Student: The target is an aspartyl protease from Gemmatimonadota: MEEVGIFRTTIGIESLTEPGRIAHLPDTLVDTGSEFTWAPRAVVESLGIVPKRRQQFKVADGRLIERDVGFAIIHAAGVTAPDFVVFAEPTDTTLLGVRSLEGLNLRVDVARKRLVDAGPIITAALAA

The starting design is a minibinder of 65 residues: MEVDVHVLYDELDDEFIIFLPGEVKTFKPSEIPPELLDFFRRPGRSRKEYVEIDENGRILRRIKR

Here is the predicted structure of the unmutated complex.
């Protein structure tokens, strides 16, 4: 574990069909080196979230693993956005990943170990 | 109906997941206005948009505010 750029925070996982039903994950690692958000299977399933598919992931030592993936509403730093969530096994780390940070429009304040608003969203897309 | 939605593109299944209050709907590319396909086909993150939808939740167009 590196000393800088990694910290723990509380996130919420919200049910897709029961607005306001939120499970909180107080020891979630904010890790800008991880693409996907990972949350304990038991927590995700308790919200009625079912897997959409199984997906392969490459872990740091180069091994390939498979995990269930679904989608949920992610809460962090007072904002919300939907994203894919990997159903973590008990030995996996609970992570807030880069995809979720981008959807929430958050960036990491490394010095203060906080999530902060990333400011105006940049887009290259043209509206029809 | 005019509503704020989040759209998440599932690149593995080539599907658009539309998040409405209390419900989630999935649409195939053929069910998305052709001029919006490239706009929404961005892997790995959701897009928040103000849109007009029909009674089935199908996006008809983007609305500038």
């Amino acid at each position: 574990m590196e000393e800088v750029g990694i910290f723990r925070t509380t996130i919420g996982i919200e049910s897709l069909t029961e607005p306001g039903r939120i499970a909180h994950l107080p020891d979630t690692l904010v890790d800008t080196g991880s693409e996907f958000t990972w949350a304990p299977r038991a927590v995700v399933e308790s919200l009625g979230i079912v897997p959409k598919r199984r997906q392969q992931f490459k872990v740091a030592d180069g091994r390939l693993i498979e995990r269930d993936v679904g989608f949920a509403i992610i809460h962090a730093a007072g904002v919300t956005a939907p994203d894919f969530v990997v159903f973590a096994e008990p030995t996996d780390t609970t992570l807030l990943g880069v995809r979720s940070l981008e959807g929430l429009n958050l960036r990491v304040d490394v010095a203060r170990k906080r999530l902060v608003d990333a400011g105006p969203i940049i887009t290259a897309a043209l509206a029809a | 109906m005019e509503v704020d939605v989040h759209v998440l593109y599932d690149e593995l299944d080539d599907e658009f997941i539309i998040f409405l209050p209390g419900e989630v709907k999935t649409f195939k590319p053929s069910e998305i206005p052709p001029e919006l396909l490239d706009f929404f086909r961005r892997p790995g993150r959701s897009r928040k948009e103000y849109v007009e939808i029909d009674e089935n939740g199908r996006i008809l167009r983007r609305i500038k505010r």

How does it sit on the target?

Tutor: All the structures and binding outcomes here are computational estimates, and none has been measured. The binder lays L8, I17, F19 and V24 across a hydrophobic patch formed by the target's L16, F71, P82 and F84. Binder H6 rests on target A81 and P82, and binder S46 also meets P82. Nearby, the binder's D10 and D13 form salt bridges with target K52 and R53, and its E15 joins them at K52. Binder E11 pairs with target R99, while binder L12 lies against target R53 and Q55.

Student: Is the swap K64R predicted to weaken binding?

Tutor: No, binding looks unaffected. K64, in the binder's tail, has no lasting target contact, and arginine keeps the charge while only grazing target L126. Binder S46 gains a hydrogen bond to the backbone of target P82, without evident benefit. The starting design remains the running best.

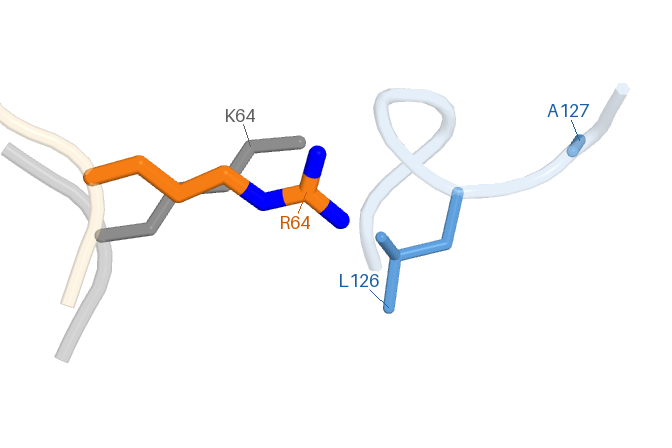
K64R is shown with the old side chain in gray, the new one in orange, and target L126 and A127 in blue. The close-ups each come from a single predicted structure, whose polar contacts are dashed; some don't hold up in repeat predictions, and the text doesn't count them.

Student: Is the D10S candidate expected to bind more strongly or more weakly than the running best?

Tutor: Far more weakly, by prediction. D10, on the binder's first strand, pairs with target K52 and R53 and leans on F84. With serine, the binder cannot be placed reliably, probably because a neutral hydroxyl is a poor substitute for an acid beside two positive charges.

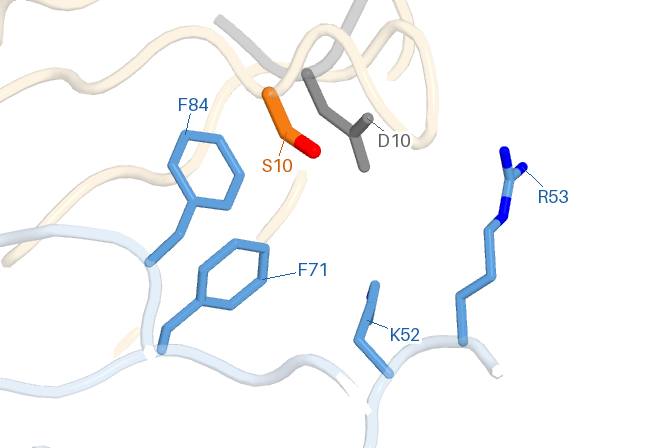
D10S is shown with target K52, R53, F71 and F84.

Student: Does E11G strengthen predicted binding?

Tutor: No, modelled binding gets weaker. This binder loop residue forms a salt bridge with target R99, and glycine leaves no stable contact. The lost charge pair is a likely cause, and a floppier loop may contribute.

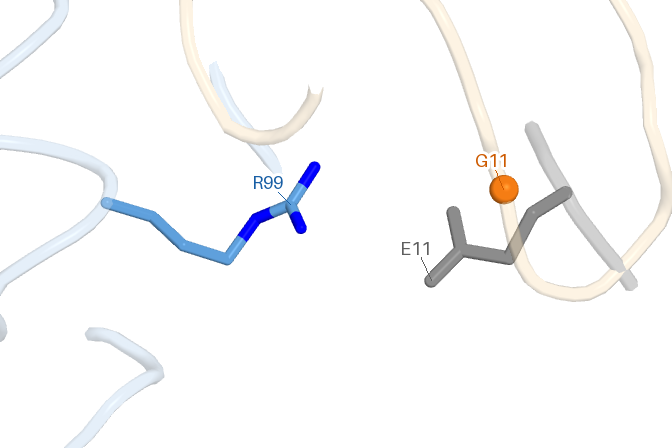
E11G is shown with target R99.

Student: Hypothetically, would L8Y make binding worse or better?

Tutor: Worse, the prediction says. L8, on the binder's first strand, nestles against target F71, D83 and F84. Tyrosine keeps both aromatic partners but loses D83, suggesting that its flat ring fits less well than leucine's branched tip.

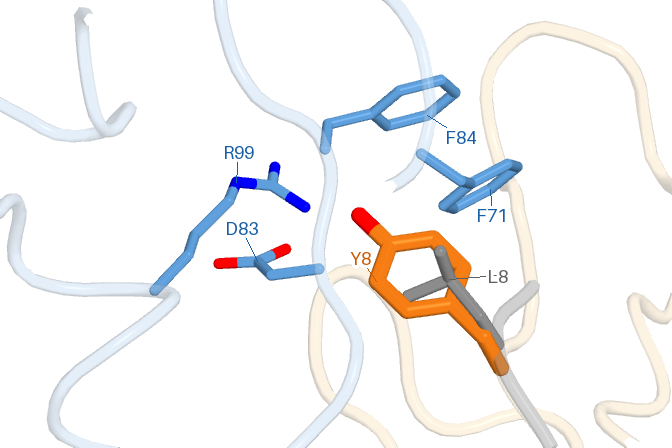
L8Y is shown with target F71, D83, F84 and R99.

Student: Does L8F weaken binding in the model?

Tutor: Yes, predicted binding falls sharply. Where leucine meets target F71, D83 and F84, phenylalanine yields no dependable bound arrangement. A ring again seems a poor fit, though the contacts don't explain why it fares worse than tyrosine.

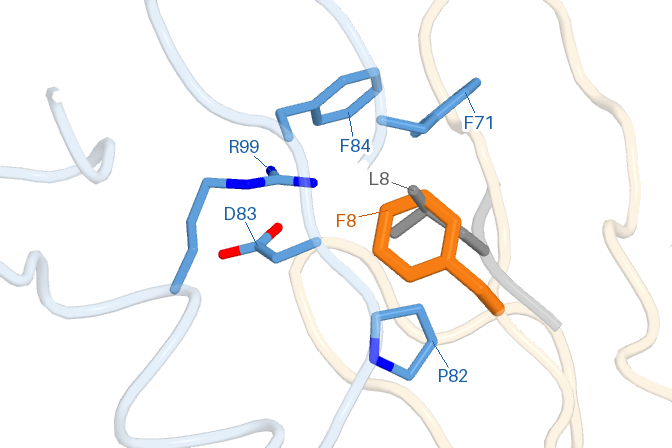
L8F is shown with target F71, P82, D83, F84 and R99.

Student: Is D10Q predicted to be a stronger or weaker binder than the running best?

Tutor: Much weaker in the prediction, with no trustworthy placement on the target. Glutamine can form hydrogen bonds, but cannot replace aspartate's salt bridges to target K52 and R53. Both a shorter and a longer neutral residue do badly, which points to the charge.

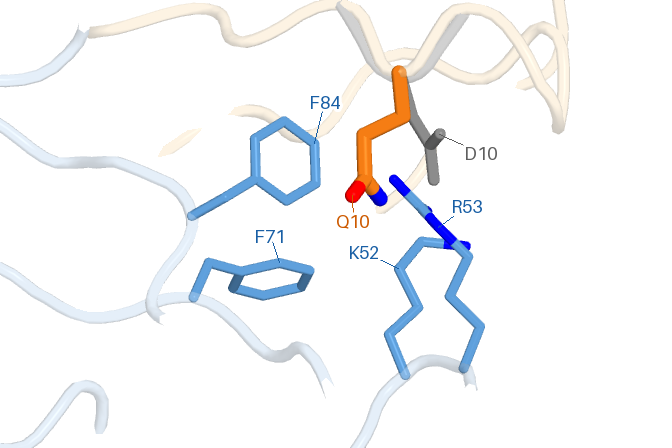
D10Q is laid onto the earlier design's pose, with target K52, R53, F71 and F84.

Student: Should we expect E15H to strengthen binding?

Tutor: No, computed binding stays about the same. On the binder's second strand, a salt bridge to target K52 becomes a hydrogen bond to it. Perhaps binder D10 and D13 already give that lysine enough negative charge. The running best keeps E15.

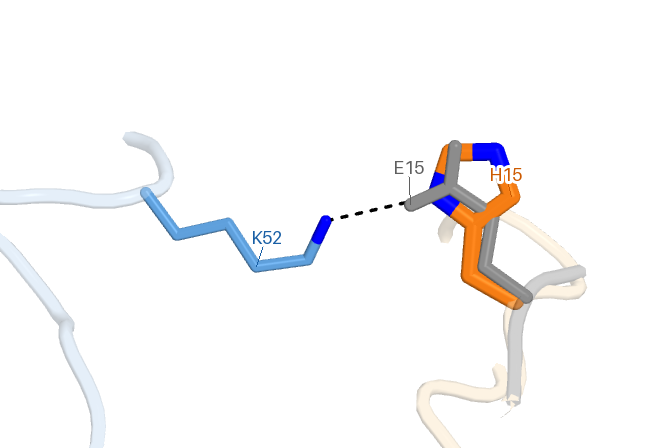
E15H is shown with target K52.

Student: Would L8N make the binder worse or better?

Tutor: Worse at binding, as modelled. Leucine's packing against target F71, D83 and F84 gives way to hydrogen bonds with D83 and R99. Binder E11 also loses its salt bridge to target R99, and binder S46 leaves target P82. The new polar bonds apparently don't repay those losses.

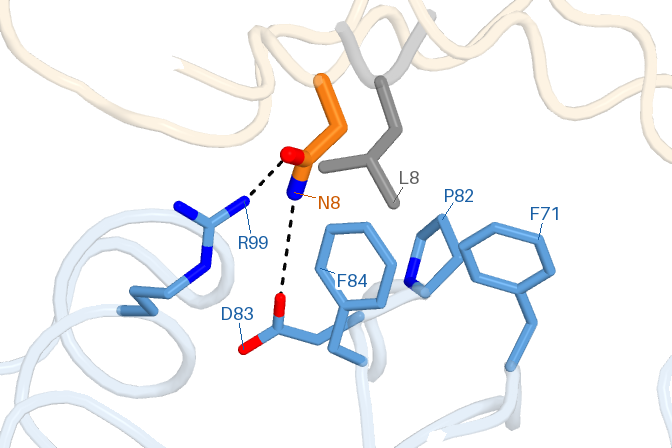
L8N is shown with target F71, P82, D83, F84 and R99.

Student: Does R45S weaken predicted binding?

Tutor: No, it is predicted to strengthen it. R45, in a binder loop, only brushes target R99 and E102, whereas serine settles against E102. The backbone of binder G44 gains a hydrogen bond to target R99, and binder S46 gains one to the backbone of target P82, although binder L8 loses target D83. Removing a long, positive side chain near R99 plausibly lets the loop sit closer. This candidate becomes the running best.

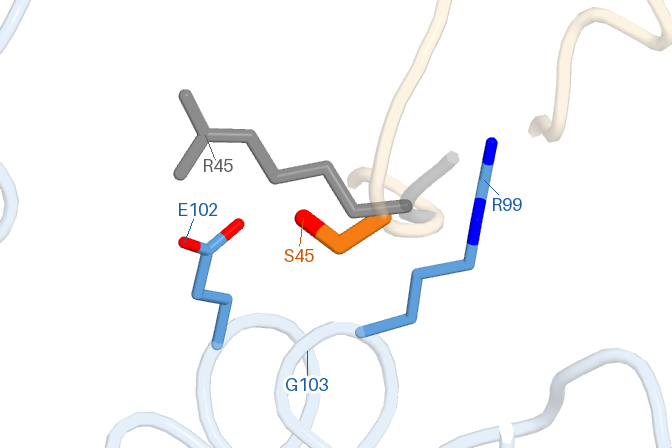
R45S is shown with target R99, E102 and G103.

Student: With R45S carried forward, is the F19Y candidate stronger or weaker?

Tutor: It is predicted to be weaker. F19, on the binder's second strand, lies against target L16, F71 and P82. Tyrosine keeps P82 but exchanges the others for I73. Binder V24 moves from target L16 to F71, while binder H6 and L8 pick up target A81 and D83, respectively. The added hydroxyl may push the ring out of its hydrophobic seat.

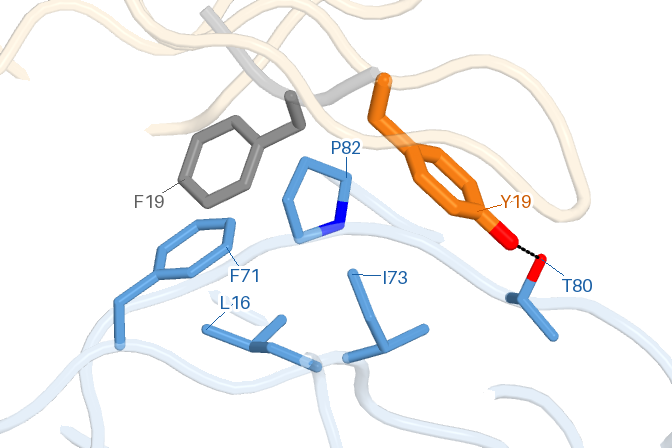
F19Y is shown with target L16, F71, I73, T80 and P82.

Student: Does F19R strengthen binding to the target?

Tutor: No, predicted binding gets weaker. Arginine reaches target I73 and hydrogen bonds to T80, giving up phenylalanine's contacts with L16, F71 and P82. Binder H6, L8 and D10 gain contacts with target A81, D83 and F71, respectively, but these don't compensate. Both swaps suggest that this spot prefers a wholly nonpolar side chain.

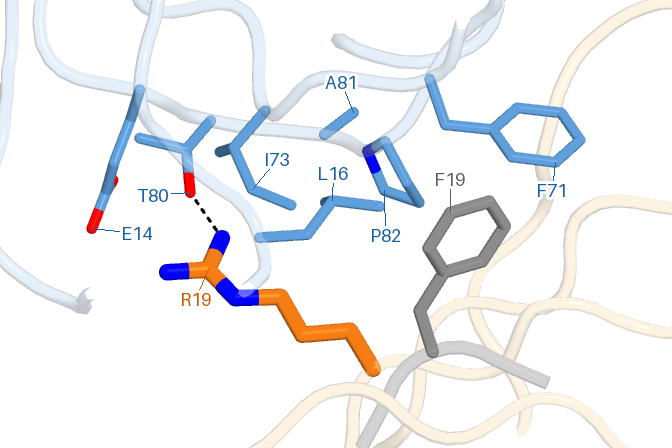
F19R is shown with target L16, F71, I73, T80 and P82.

Student: Hypothetically, would L8V leave binding worse or better?

Tutor: Far worse, by prediction. In the running best, leucine touches target F71 and F84, and with valine no convincing complex emerges. Valine is shorter and branches next to the backbone, so it may not reach those rings. Being hydrophobic is apparently not enough here.

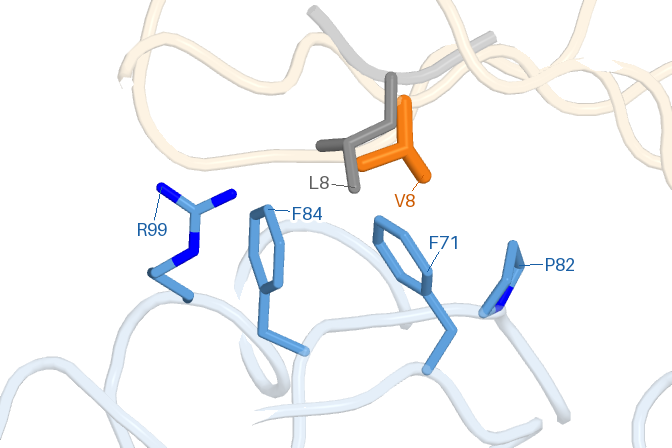
L8V is shown with target F71, P82, F84 and R99.

Student: Is S46F expected to weaken binding?

Tutor: Yes, the predicted loss is large. S46, in the binder's loop, both touches target P82 and hydrogen bonds to its backbone. Phenylalanine keeps the touch but cannot make the bond. Binder G44 and S45 lose target R99 and E102, and binder L8 loses target F71, so the bulky ring seems to pry the loop away.

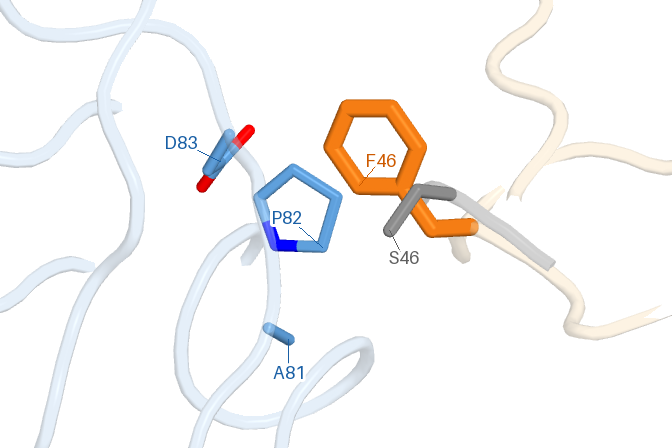
S46F is shown with target A81, P82 and D83.

Student: Is the F40L candidate a stronger or weaker binder than the running best?

Tutor: Stronger, as computed. Position 40 lies in the binder's helix, and neither residue has a persistent target contact, so the contacts don't explain the gain. A change in the binder's internal packing is one possibility. F40L joins R45S in the running best.

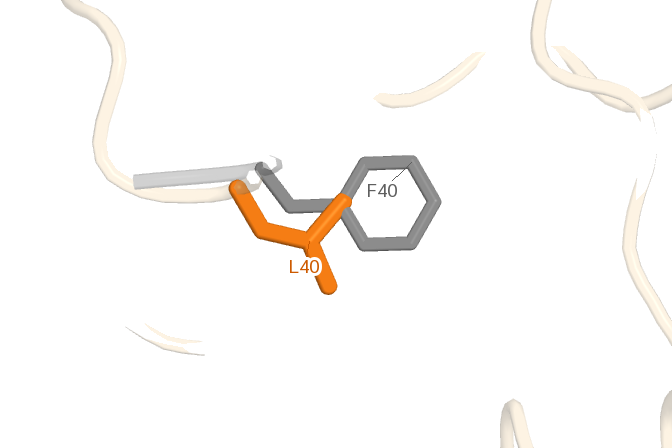
F40L is shown, with no target residue close enough to be drawn.

Student: Does S46D strengthen modelled binding?

Tutor: No, it is predicted to get much weaker. Serine's hydrogen bond and packing with target P82 disappear, and aspartate puts a negative charge near target D83. Binder S45 loses target E102, although binder L8 regains D83. Repulsion probably adds to the cost of the missing hydrogen bond, which both swaps here give up.

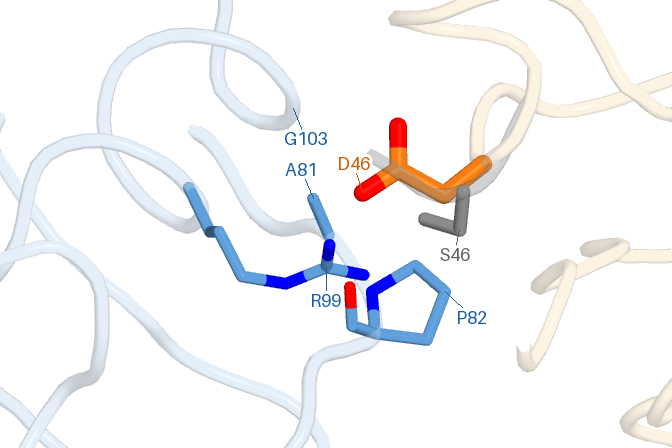
S46D is shown with target A81, P82, R99 and G103.

Student: Would H6W make this binder worse or better at binding?

Tutor: Better, according to the prediction. In the running best, H6 on the binder's first strand touches only target P82. Tryptophan covers both A81 and P82, and its broader ring probably buries more of that nonpolar surface. H6W is carried forward.

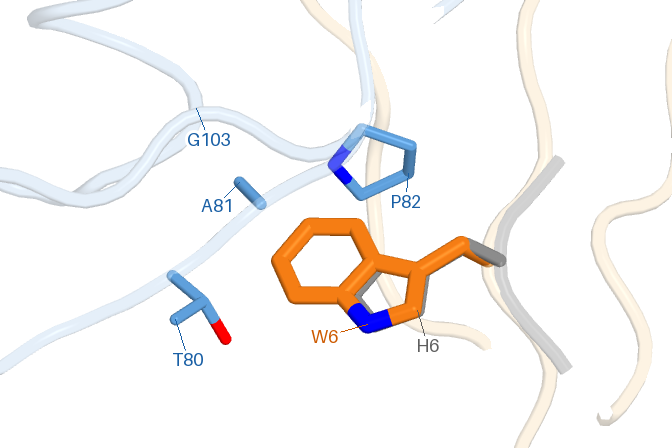
H6W is shown with target T80, A81, P82 and G103.

Student: On this running best, does L8N weaken binding?

Tutor: Yes, it is again predicted to. Asparagine hydrogen bonds to target R99 but gives up leucine's packing against F71 and F84. Seeing this on two backgrounds suggests that the preference for leucine comes from its local fit.

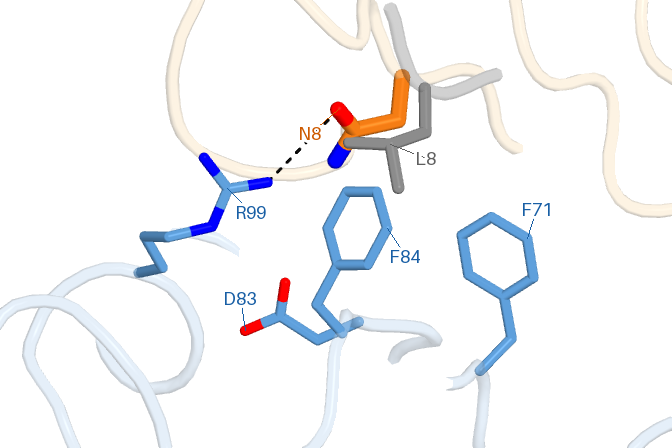
L8N is shown with target F71, D83, F84 and R99.

Student: Which design comes out best overall?

Tutor: The one carrying H6W+F40L+R45S. It is predicted to bind far better than the start, and its interface is modelled with confidence. Its sequence is: MEVDVWVLYDELDDEFIIFLPGEVKTFKPSEIPPELLDFLRRPGSSRKEYVEIDENGRILRRIKR

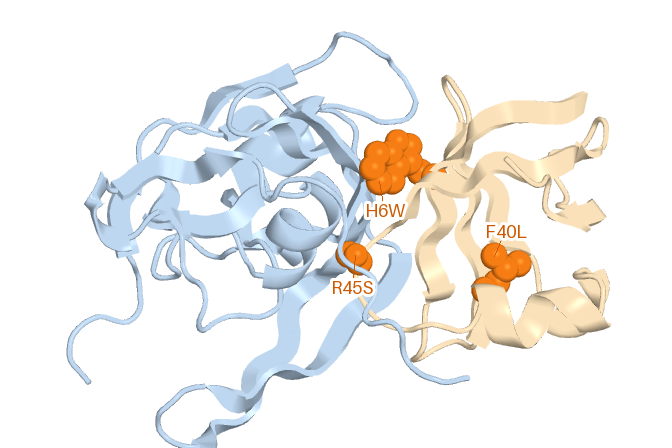
The whole final complex is shown with the target in pale blue, the binder in pale orange, and the side chains that differ from the start as orange spheres.

Student: So what does this target want from a binder?

Tutor: The predictions favor a closely fitted hydrophobic center, with binder L8, I17, F19 and V24 covering target L16, F71, P82 and F84, and a broad ring at binder position 6 over target A81 and P82. They favor leucine at position 8 over aromatic, shorter or polar replacements, and phenylalanine at 19 over tyrosine or arginine.

Facing target K52 and R53, they favor acids. Binder D10 should keep its charge, D13 shares its partners, and position 15 tolerates histidine. Glycine at binder position 11 is disfavored, although the salt bridge from E11 is not among the final design's contacts.

In the binder's loop at 44 to 46, they favor small residues that can approach target R99, E102 and the backbone of P82. That means serine over arginine at 45, and avoiding bulk or negative charge at 46. Away from the contact surface, they favor leucine over phenylalanine at binder position 40, for reasons that remain uncertain.